A minibinder for the SH3b domain-containing protein of a Rickettsiales bacterium

A phenylalanine on a strand of the target, an SH3b domain-containing protein from a Rickettsiales bacterium, offers a binder both a ring to lean on and a backbone to pair with. All structures and binding outcomes here are computed, not measured.

Target sequence: MTGFFKTISKIFNYFFFFAVIYLTPDQNFSLGKKNFFSTKYEEANLRNGPGTNHLILYKILQKGYPVYVVEEFENWKRITDYKNRSGWIANSQLSKATYGIILENNSILFKFPTTQSKQIAFLQEDVTFQIIDCKFYWCKINLKGFTGWVETKNFWGSKD

Starting binder, 63 residues: MRQYPVVIEYWSRRRGRRVTFIFPARSPEELVRKARRLIEDGADPEELERKLAAYGVSLDDLS

A model of the two together, with the target as the first chain:
Amino acid sequence: MTGFFKTISKIFNYFFFFAVIYLTPDQNFSLGKKNFFSTKYEEANLRNGPGTNHLILYKILQKGYPVYVVEEFENWKRITDYKNRSGWIANSQLSKATYGIILENNSILFKFPTTQSKQIAFLQEDVTFQIIDCKFYWCKINLKGFTGWVETKNFWGSKD
Amino acid sequence: MRQYPVVIEYWSRRRGRRVTFIFPARSPEELVRKARRLIEDGADPEELERKLAAYGVSLDDLS
């Protein structure tokens, strides 16, 4: 019958096979703040390939728009954004300045890194902000003269 | 050049206090929907119309 052999083979094969895969580095940690960039200018072209001869798929009409770099070729980077849109952007259109983007409407900007502190403002989805510093599940941010703390679960972007 | 984000401060009927909302002006349809909801909550329609007009958006554009 198949009981012992099937059970041992299934568990052993999965452990052996996926043990090799599980020994690879956690790419989320290694790709954290080093692979987050932002748009440098008010307009940036996102193309289907690395070069000005490639079709423009999207235009990013915002300075300080956070992106995640997944690939590089010459003076071009392939990026993804918070909606998993992908494409190539010129190095000259990117900055290492750290930005985040709000994921859900009515995300709260707090005075201190605690939900018990004063609620400074309600941030709506797609609002971008500069990240000053992060501590555990909180990041201190700047946005149009407002400074405060937002929970990391409420935004997409680089975290320490 | 776009002037983002849009900031509106008002006395919220639902929350019973002054609140500040900060939202993007990237999607005219979404911006109008949010503005109409805030008017229902007590935001000043003329102030919102003025602020939206700076982005070329009118509360009547989605009729």

That phenylalanine is target F122. The binder's second strand runs alongside it, with backbone hydrogen bonds from binder T20 to target F122 and from binder I22 to target F122 and Q124. Every swap below is in the binder and is made on the current lead, the best design so far.

Step 1. Checked in silico, E30->F looks like a downgrade. Binder E30, in the first helix, has no steady contact with the target, yet the variant cannot be placed with confidence. The contacts do not explain this, and the starting design remains the current lead.

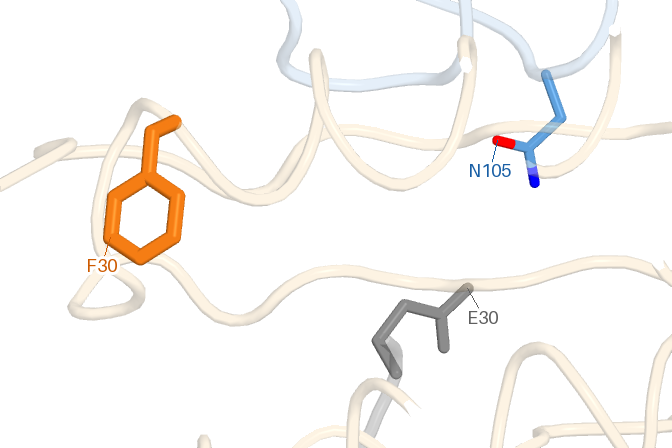
E30->F overlaid on the earlier pose near target N105, with the old side chain gray, the new one orange and the target blue. The close-ups each come from a single predicted structure, whose polar contacts are dashed; the discussion ignores those that don't recur across predictions.

Step 2. The predicted affinity of the Y4->W, I22->E, F23->W variant decreases. Binder Y4 has no lasting contact and F23 rests on target Q124, while I22 sits among target A121, L123, V127, L143 and F146. No reliable pose survives. Putting a carboxylate into that hydrophobic patch is a likely cause, though the swaps are not tested separately.

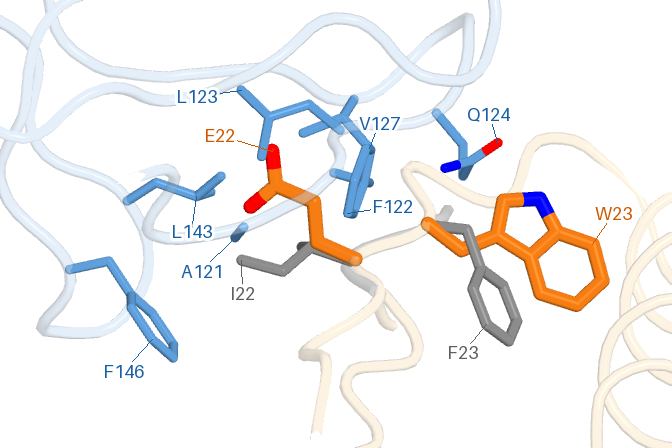
I22->E and F23->W overlaid on the earlier pose, with target A121, L123, Q124, V127, L143 and F146.

Step 3. Modelled binding with R17->H worsens. Binder R17, on the second strand, hydrogen bonds to target Q119; with histidine, the whole placement becomes uncertain. The shorter, mostly neutral side chain may be unable to span the same gap.

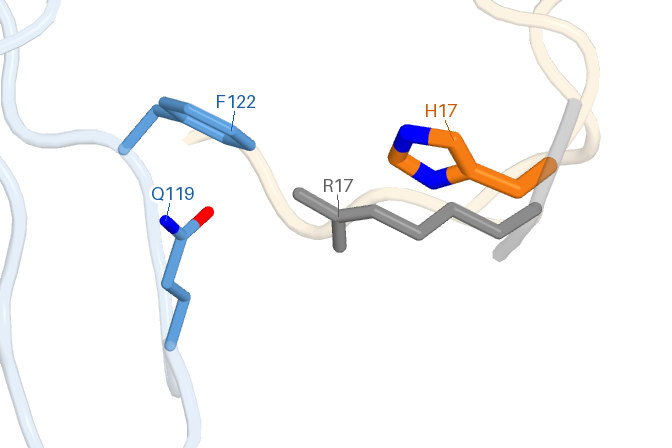
R17->H beside target Q119 and F122.

Step 4. With M1->N, F21->L and F23->L, computed affinity probably stays level with the current lead, which is kept. Binder position 1 makes no steady contact either way. On the second strand, L21 keeps target F122 but gives up Q124, and L23 still meets target Q124. Neither aromatic ring seems essential when leucine stands in.

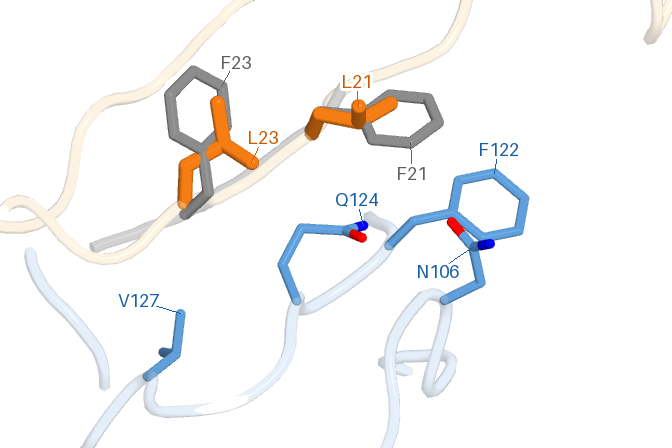
F21->L and F23->L with target N106, F122, Q124 and V127.

Step 5. Modelling suggests that with P5->L and F21->K the binder gains a great deal of affinity. On the first strand, L5 lies against target K144 as proline did. Binder K21 only grazes target N106, F122 and Q124, where phenylalanine packed against the latter two. The contacts do not account for so large a gain. Leucine may suit a strand better by restoring a backbone NH, or lysine may suit the partly polar surroundings. Both swaps enter the current lead.

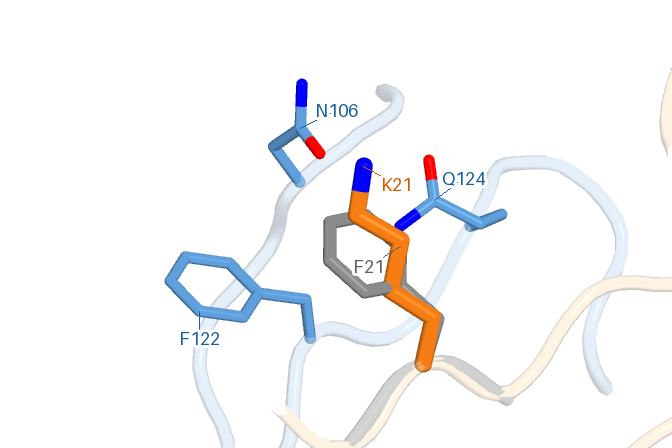
F21->K with target N106, F122 and Q124.

Step 6. In silico, R15->L, I22->T and P24->R together look like a major downgrade. In the current lead, binder R15 leans on target F122, I22 fills the hydrophobic patch, and P24 lies against target E125, D126 and V127. The variant has no dependable pose. Small, polar threonine probably covers the patch poorly, but the other swaps may share the blame.

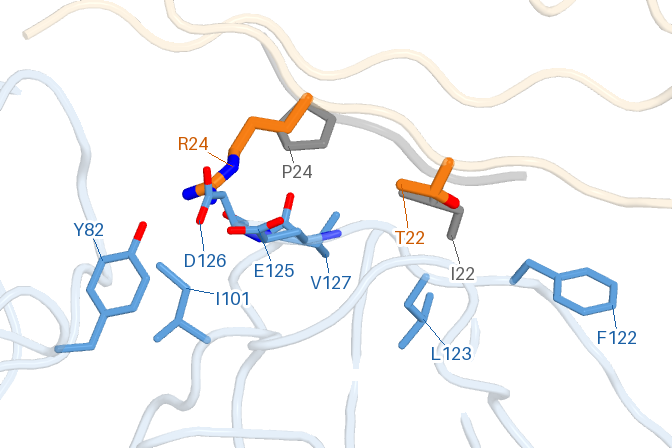
I22->T and P24->R overlaid on the earlier pose, with target F122, L123, E125, D126 and V127.

Step 7. The V7->F variant's predicted affinity decreases sharply. Binder V7, on the first strand, touches target K144 and F146; phenylalanine keeps only F146. The ring may be too bulky for a space that suits a compact, strand-favoring valine, even with an aromatic partner nearby.

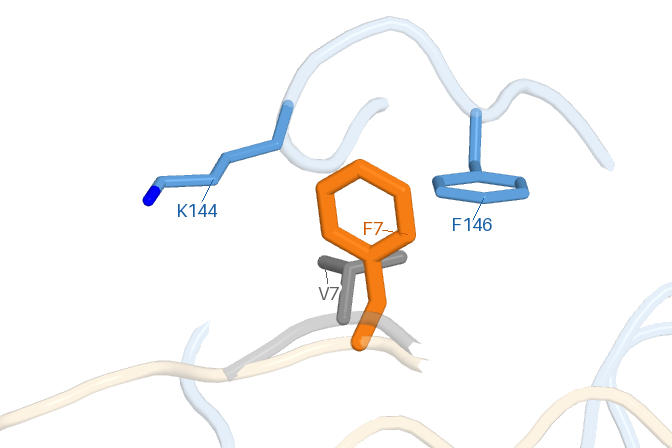
V7->F with target K144 and F146.

Step 8. Computed binding with T20->V worsens greatly. Valine keeps threonine's packing against target A121 and F146 and its backbone bond to F122, so the contacts leave the loss unexplained. The two side chains are nearly the same shape, which suggests that the hydroxyl matters, perhaps through solvation or local structure.

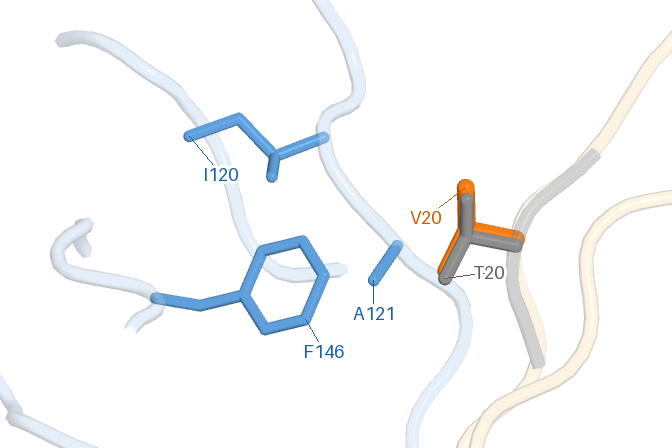
T20->V with target I120, A121 and F146.

Step 9. With K21->A and R26->S, expected affinity probably sinks far below the current lead's. Binder K21 brushes target N106, F122 and Q124, and loop residue R26 brushes target Q62, Y65, Y82 and D126. Shortening both leaves the complex ill defined. Light contacts may still count, as may positive charge near target D126.

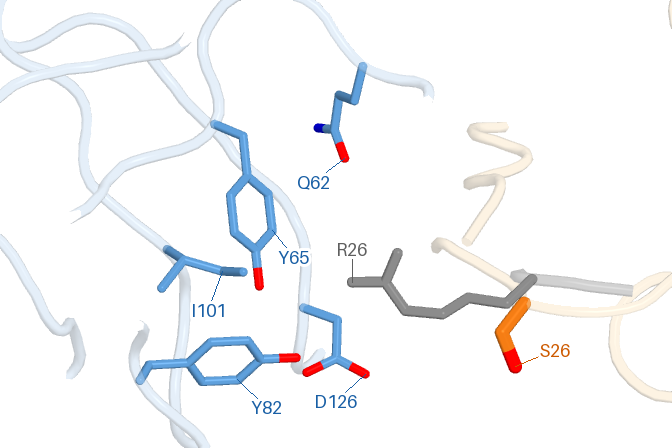
R26->S with target Q62, Y65, Y82 and D126.

Step 10. Modelling suggests that V19->P, T20->I and P24->A cost the binder much of its affinity. Binder P19 loses valine's contact with target F122, I20 keeps threonine's contacts, and A24 holds target D126 and V127 but not E125. The bond from binder R17 to target Q119 disappears, while target D126 gains a salt bridge to binder K34 and a like-charged neighbor in binder E30. Proline plausibly distorts the pairing strand, and position 20 again loses its hydroxyl.

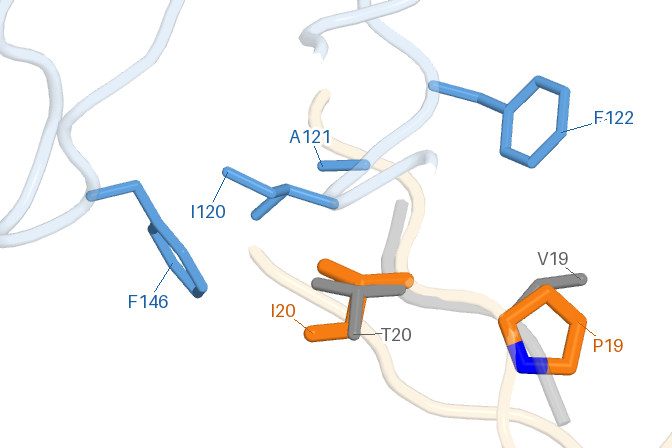
T20->I and V19->P with target I120, A121, F122 and F146.

Step 11. Checked computationally, R2->F, Q3->H and I22->Y look like a severe downgrade. Beforehand, binder R2 skims target L61, Q3 hydrogen bonds to target Q62 and the D126 backbone, and I22 occupies the hydrophobic patch. Afterwards, no trustworthy placement emerges. Tyrosine may be too large for the patch, although losing glutamine's bonds could also contribute.

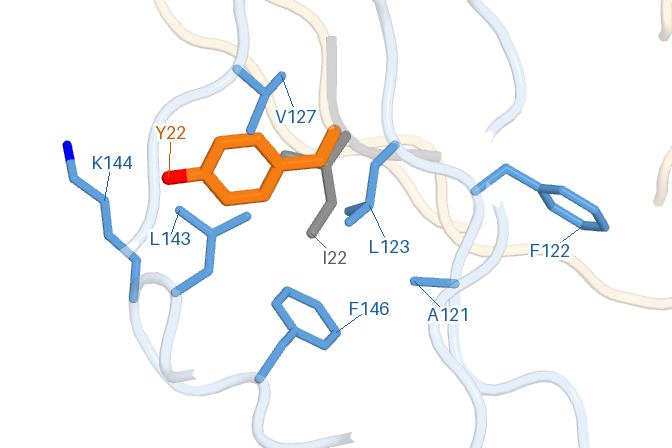
I22->Y with target A121, L123, V127, L143 and F146.

Step 12. The P24->T variant's predicted affinity increases. Binder T24 keeps target D126 and V127 and lets go of E125. Elsewhere, binder K21 now hydrogen bonds to target N106 and rests on F122, and binder R26 hydrogen bonds to target Q62. Threonine favors strands and frees the backbone from proline's ring, which may let neighboring residues settle. T24 joins the current lead.

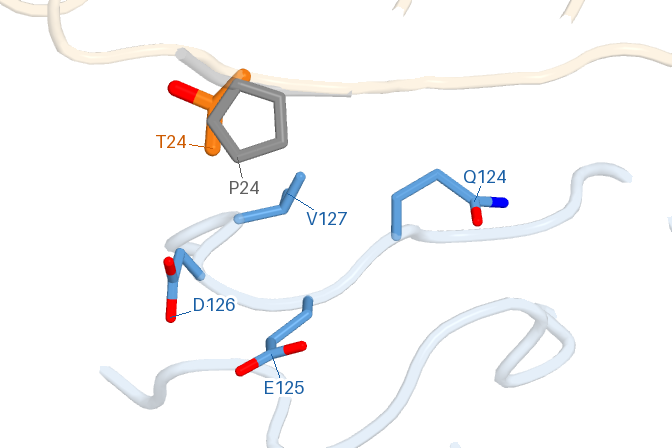
P24->T with target Q124, E125, D126 and V127.

Step 13. Modelled binding with R15->M and F23->E worsens. Both positions keep their target partners, F122 and Q124 respectively, but binder K21 loses its hold on target N106 and F122. That indirect loss may explain the drop. The pair also makes the binder more negative, which may be unwelcome near target E125 and D126.

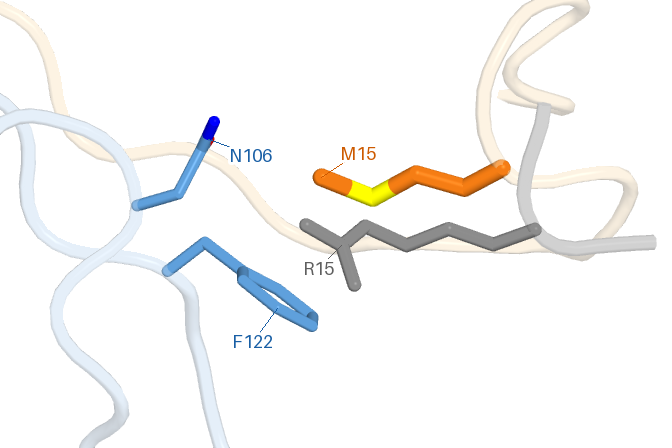
R15->M with target N106 and F122.

Step 14. With M1->F, R2->E and T24->F, computed affinity probably falls well below the current lead's. The binder's first two residues lose their faint touch on target L61. Binder F24 adds target Q62 to D126 and V127, and binder R26 gains a salt bridge to D126, but binder I22 slips off target V127. The added contacts evidently do not compensate; the large ring may nudge the strand out of position.

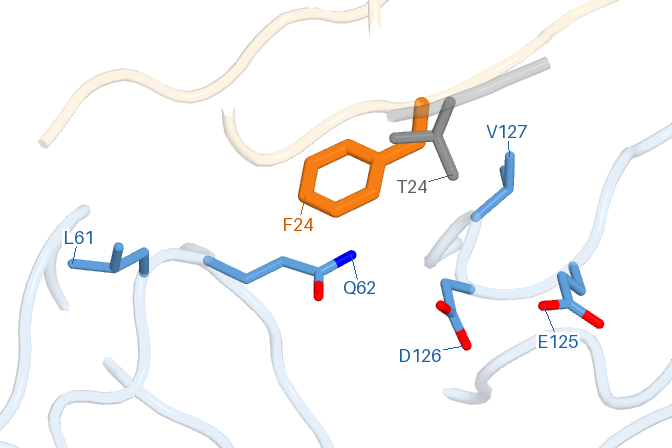
T24->F with target L61, Q62, E125, D126 and V127.

Step 15. Modelling suggests that with Q3->N, R15->F and G16->K the binder gains affinity. Binder N3 stays against target Q62, and position 16 has no steady contact before or after. In the loop, F15 covers target N106 as well as F122, while binder T20 and I22 lose target F146 and V127 respectively. Ring-on-ring packing at target F122 is an appealing explanation, but is not isolated. All three swaps pass into the current lead.

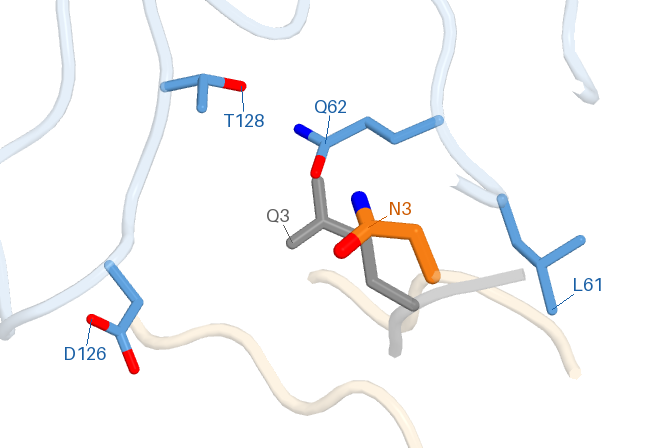
Q3->N with target L61, Q62, D126 and T128.

Step 16. In silico, F15->L with F23->N looks like a large downgrade. Binder L15 reaches target F122 but no longer N106, and N23 remains on target Q124. A new backbone bond between binder M1 and target L61 does not make up the difference. Both swaps shrink the nonpolar surface offered to the target, and either could be responsible.

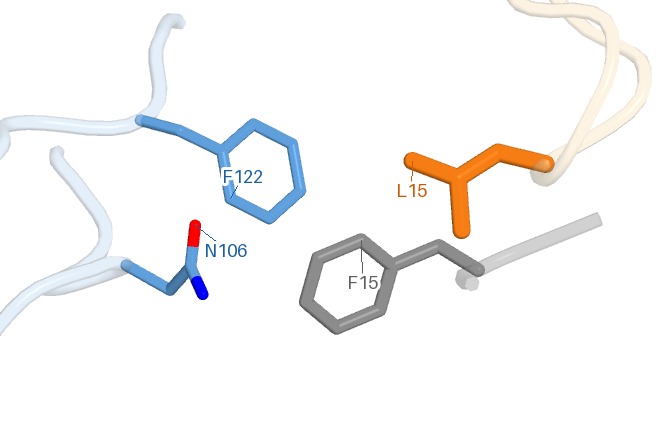
F15->L with target N106 and F122.

Step 17. The predicted affinity of the L5->M, F15->E, F23->Y variant decreases steeply. Binder M5 adds target L143 to K144, binder V7 picks up K144, and Y23 stays on target Q124. Binder E15, however, leaves both target N106 and F122. A carboxylate is a poor partner for an aromatic face, making this swap the likeliest, though unproven, cause.

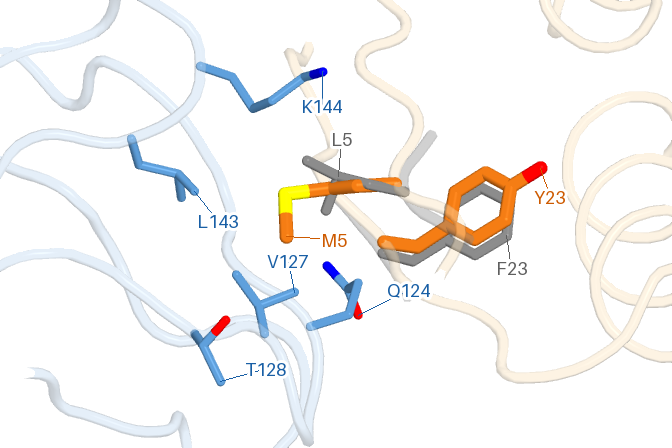
L5->M and F23->Y with target Q124, V127, L143 and K144.

Step 18. Computed binding with K21->H, I22->L and E30->T worsens markedly. Binder H21 keeps target F122 and adds a hydrogen bond to Q124, T30 removes a like charge near target D126, and binder T20 regains target F146. Against these apparent benefits, L22 loses target A121 while keeping its other contacts. The patch may prefer isoleucine's branching, though the combination leaves that open.

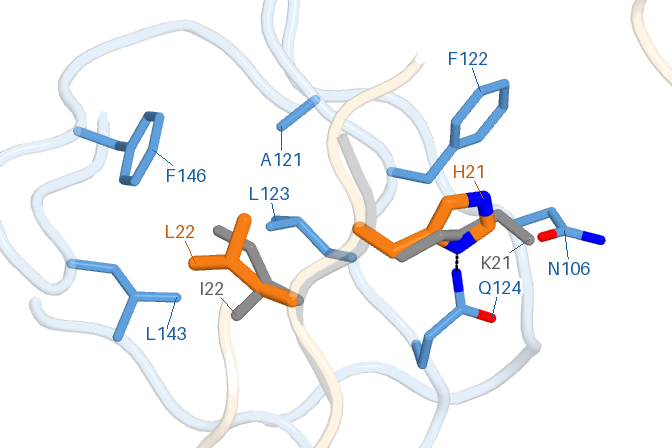
I22->L and K21->H with target A121, F122, L123, Q124, L143 and F146.

Step 19. With F15->R and T24->P, expected affinity probably sinks far below the current lead's. Binder F15 lay on target N106 and F122, and T24 on target D126 and V127; restoring the starting residues leaves no convincing pose. This supports the value of at least one of F15 and T24, and suggests that N3 and K16 cannot sustain the gains alone.

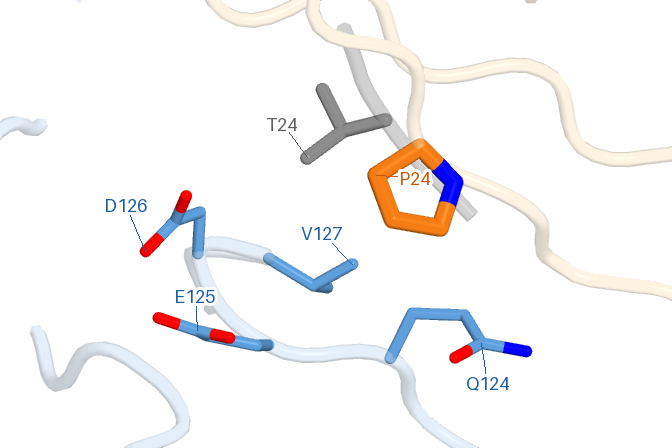
T24->P with target Q124, E125, D126 and V127.

The best design is the one from step 15, carrying Q3->N, P5->L, R15->F, G16->K, F21->K and P24->T. It is predicted to bind far better than the start, with a confidently modelled interface.

Final binder: MRNYLVVIEYWSRRFKRRVTKIFTARSPEELVRKARRLIEDGADPEELERKLAAYGVSLDDLS

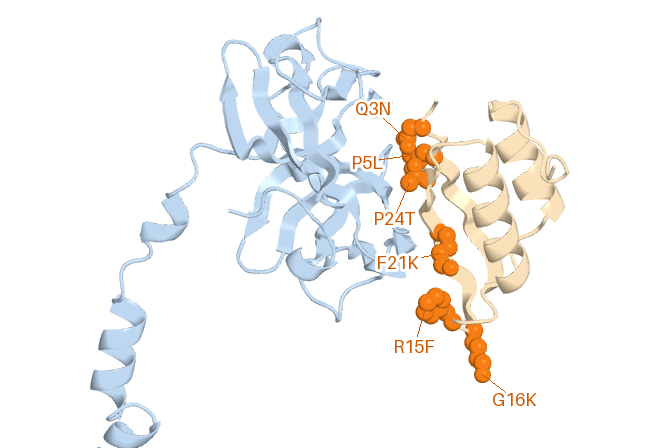
The final complex, with the target pale blue, the binder pale orange and the side chains that differ from the start as orange spheres.

The predictions favor a binder strand that pairs with the backbone of target F122 and Q124. On it they favor isoleucine at binder position 22, facing target A121, L123, L143 and F146, although every replacement there came with other swaps. Single swaps give firmer support for threonine at binder positions 20 and 24, compact valine at 7 against target F146, and arginine at 17 reaching target Q119. Combined swaps point to binder F15, V19 and K21 around the ring of target F122, leucine at 5 against target K144, and phenylalanine or leucine at 23.

The predictions disfavor a bulky ring at binder position 7, loss of the hydroxyl at 20, histidine at 17 and phenylalanine at 30. With less certainty, they also argue against proline within the strands, charged, polar or oversized residues at 22, and acidic residues at 15 or 23. Extra contacts at the rim do not rescue predicted binding when packing along the central strand is lost.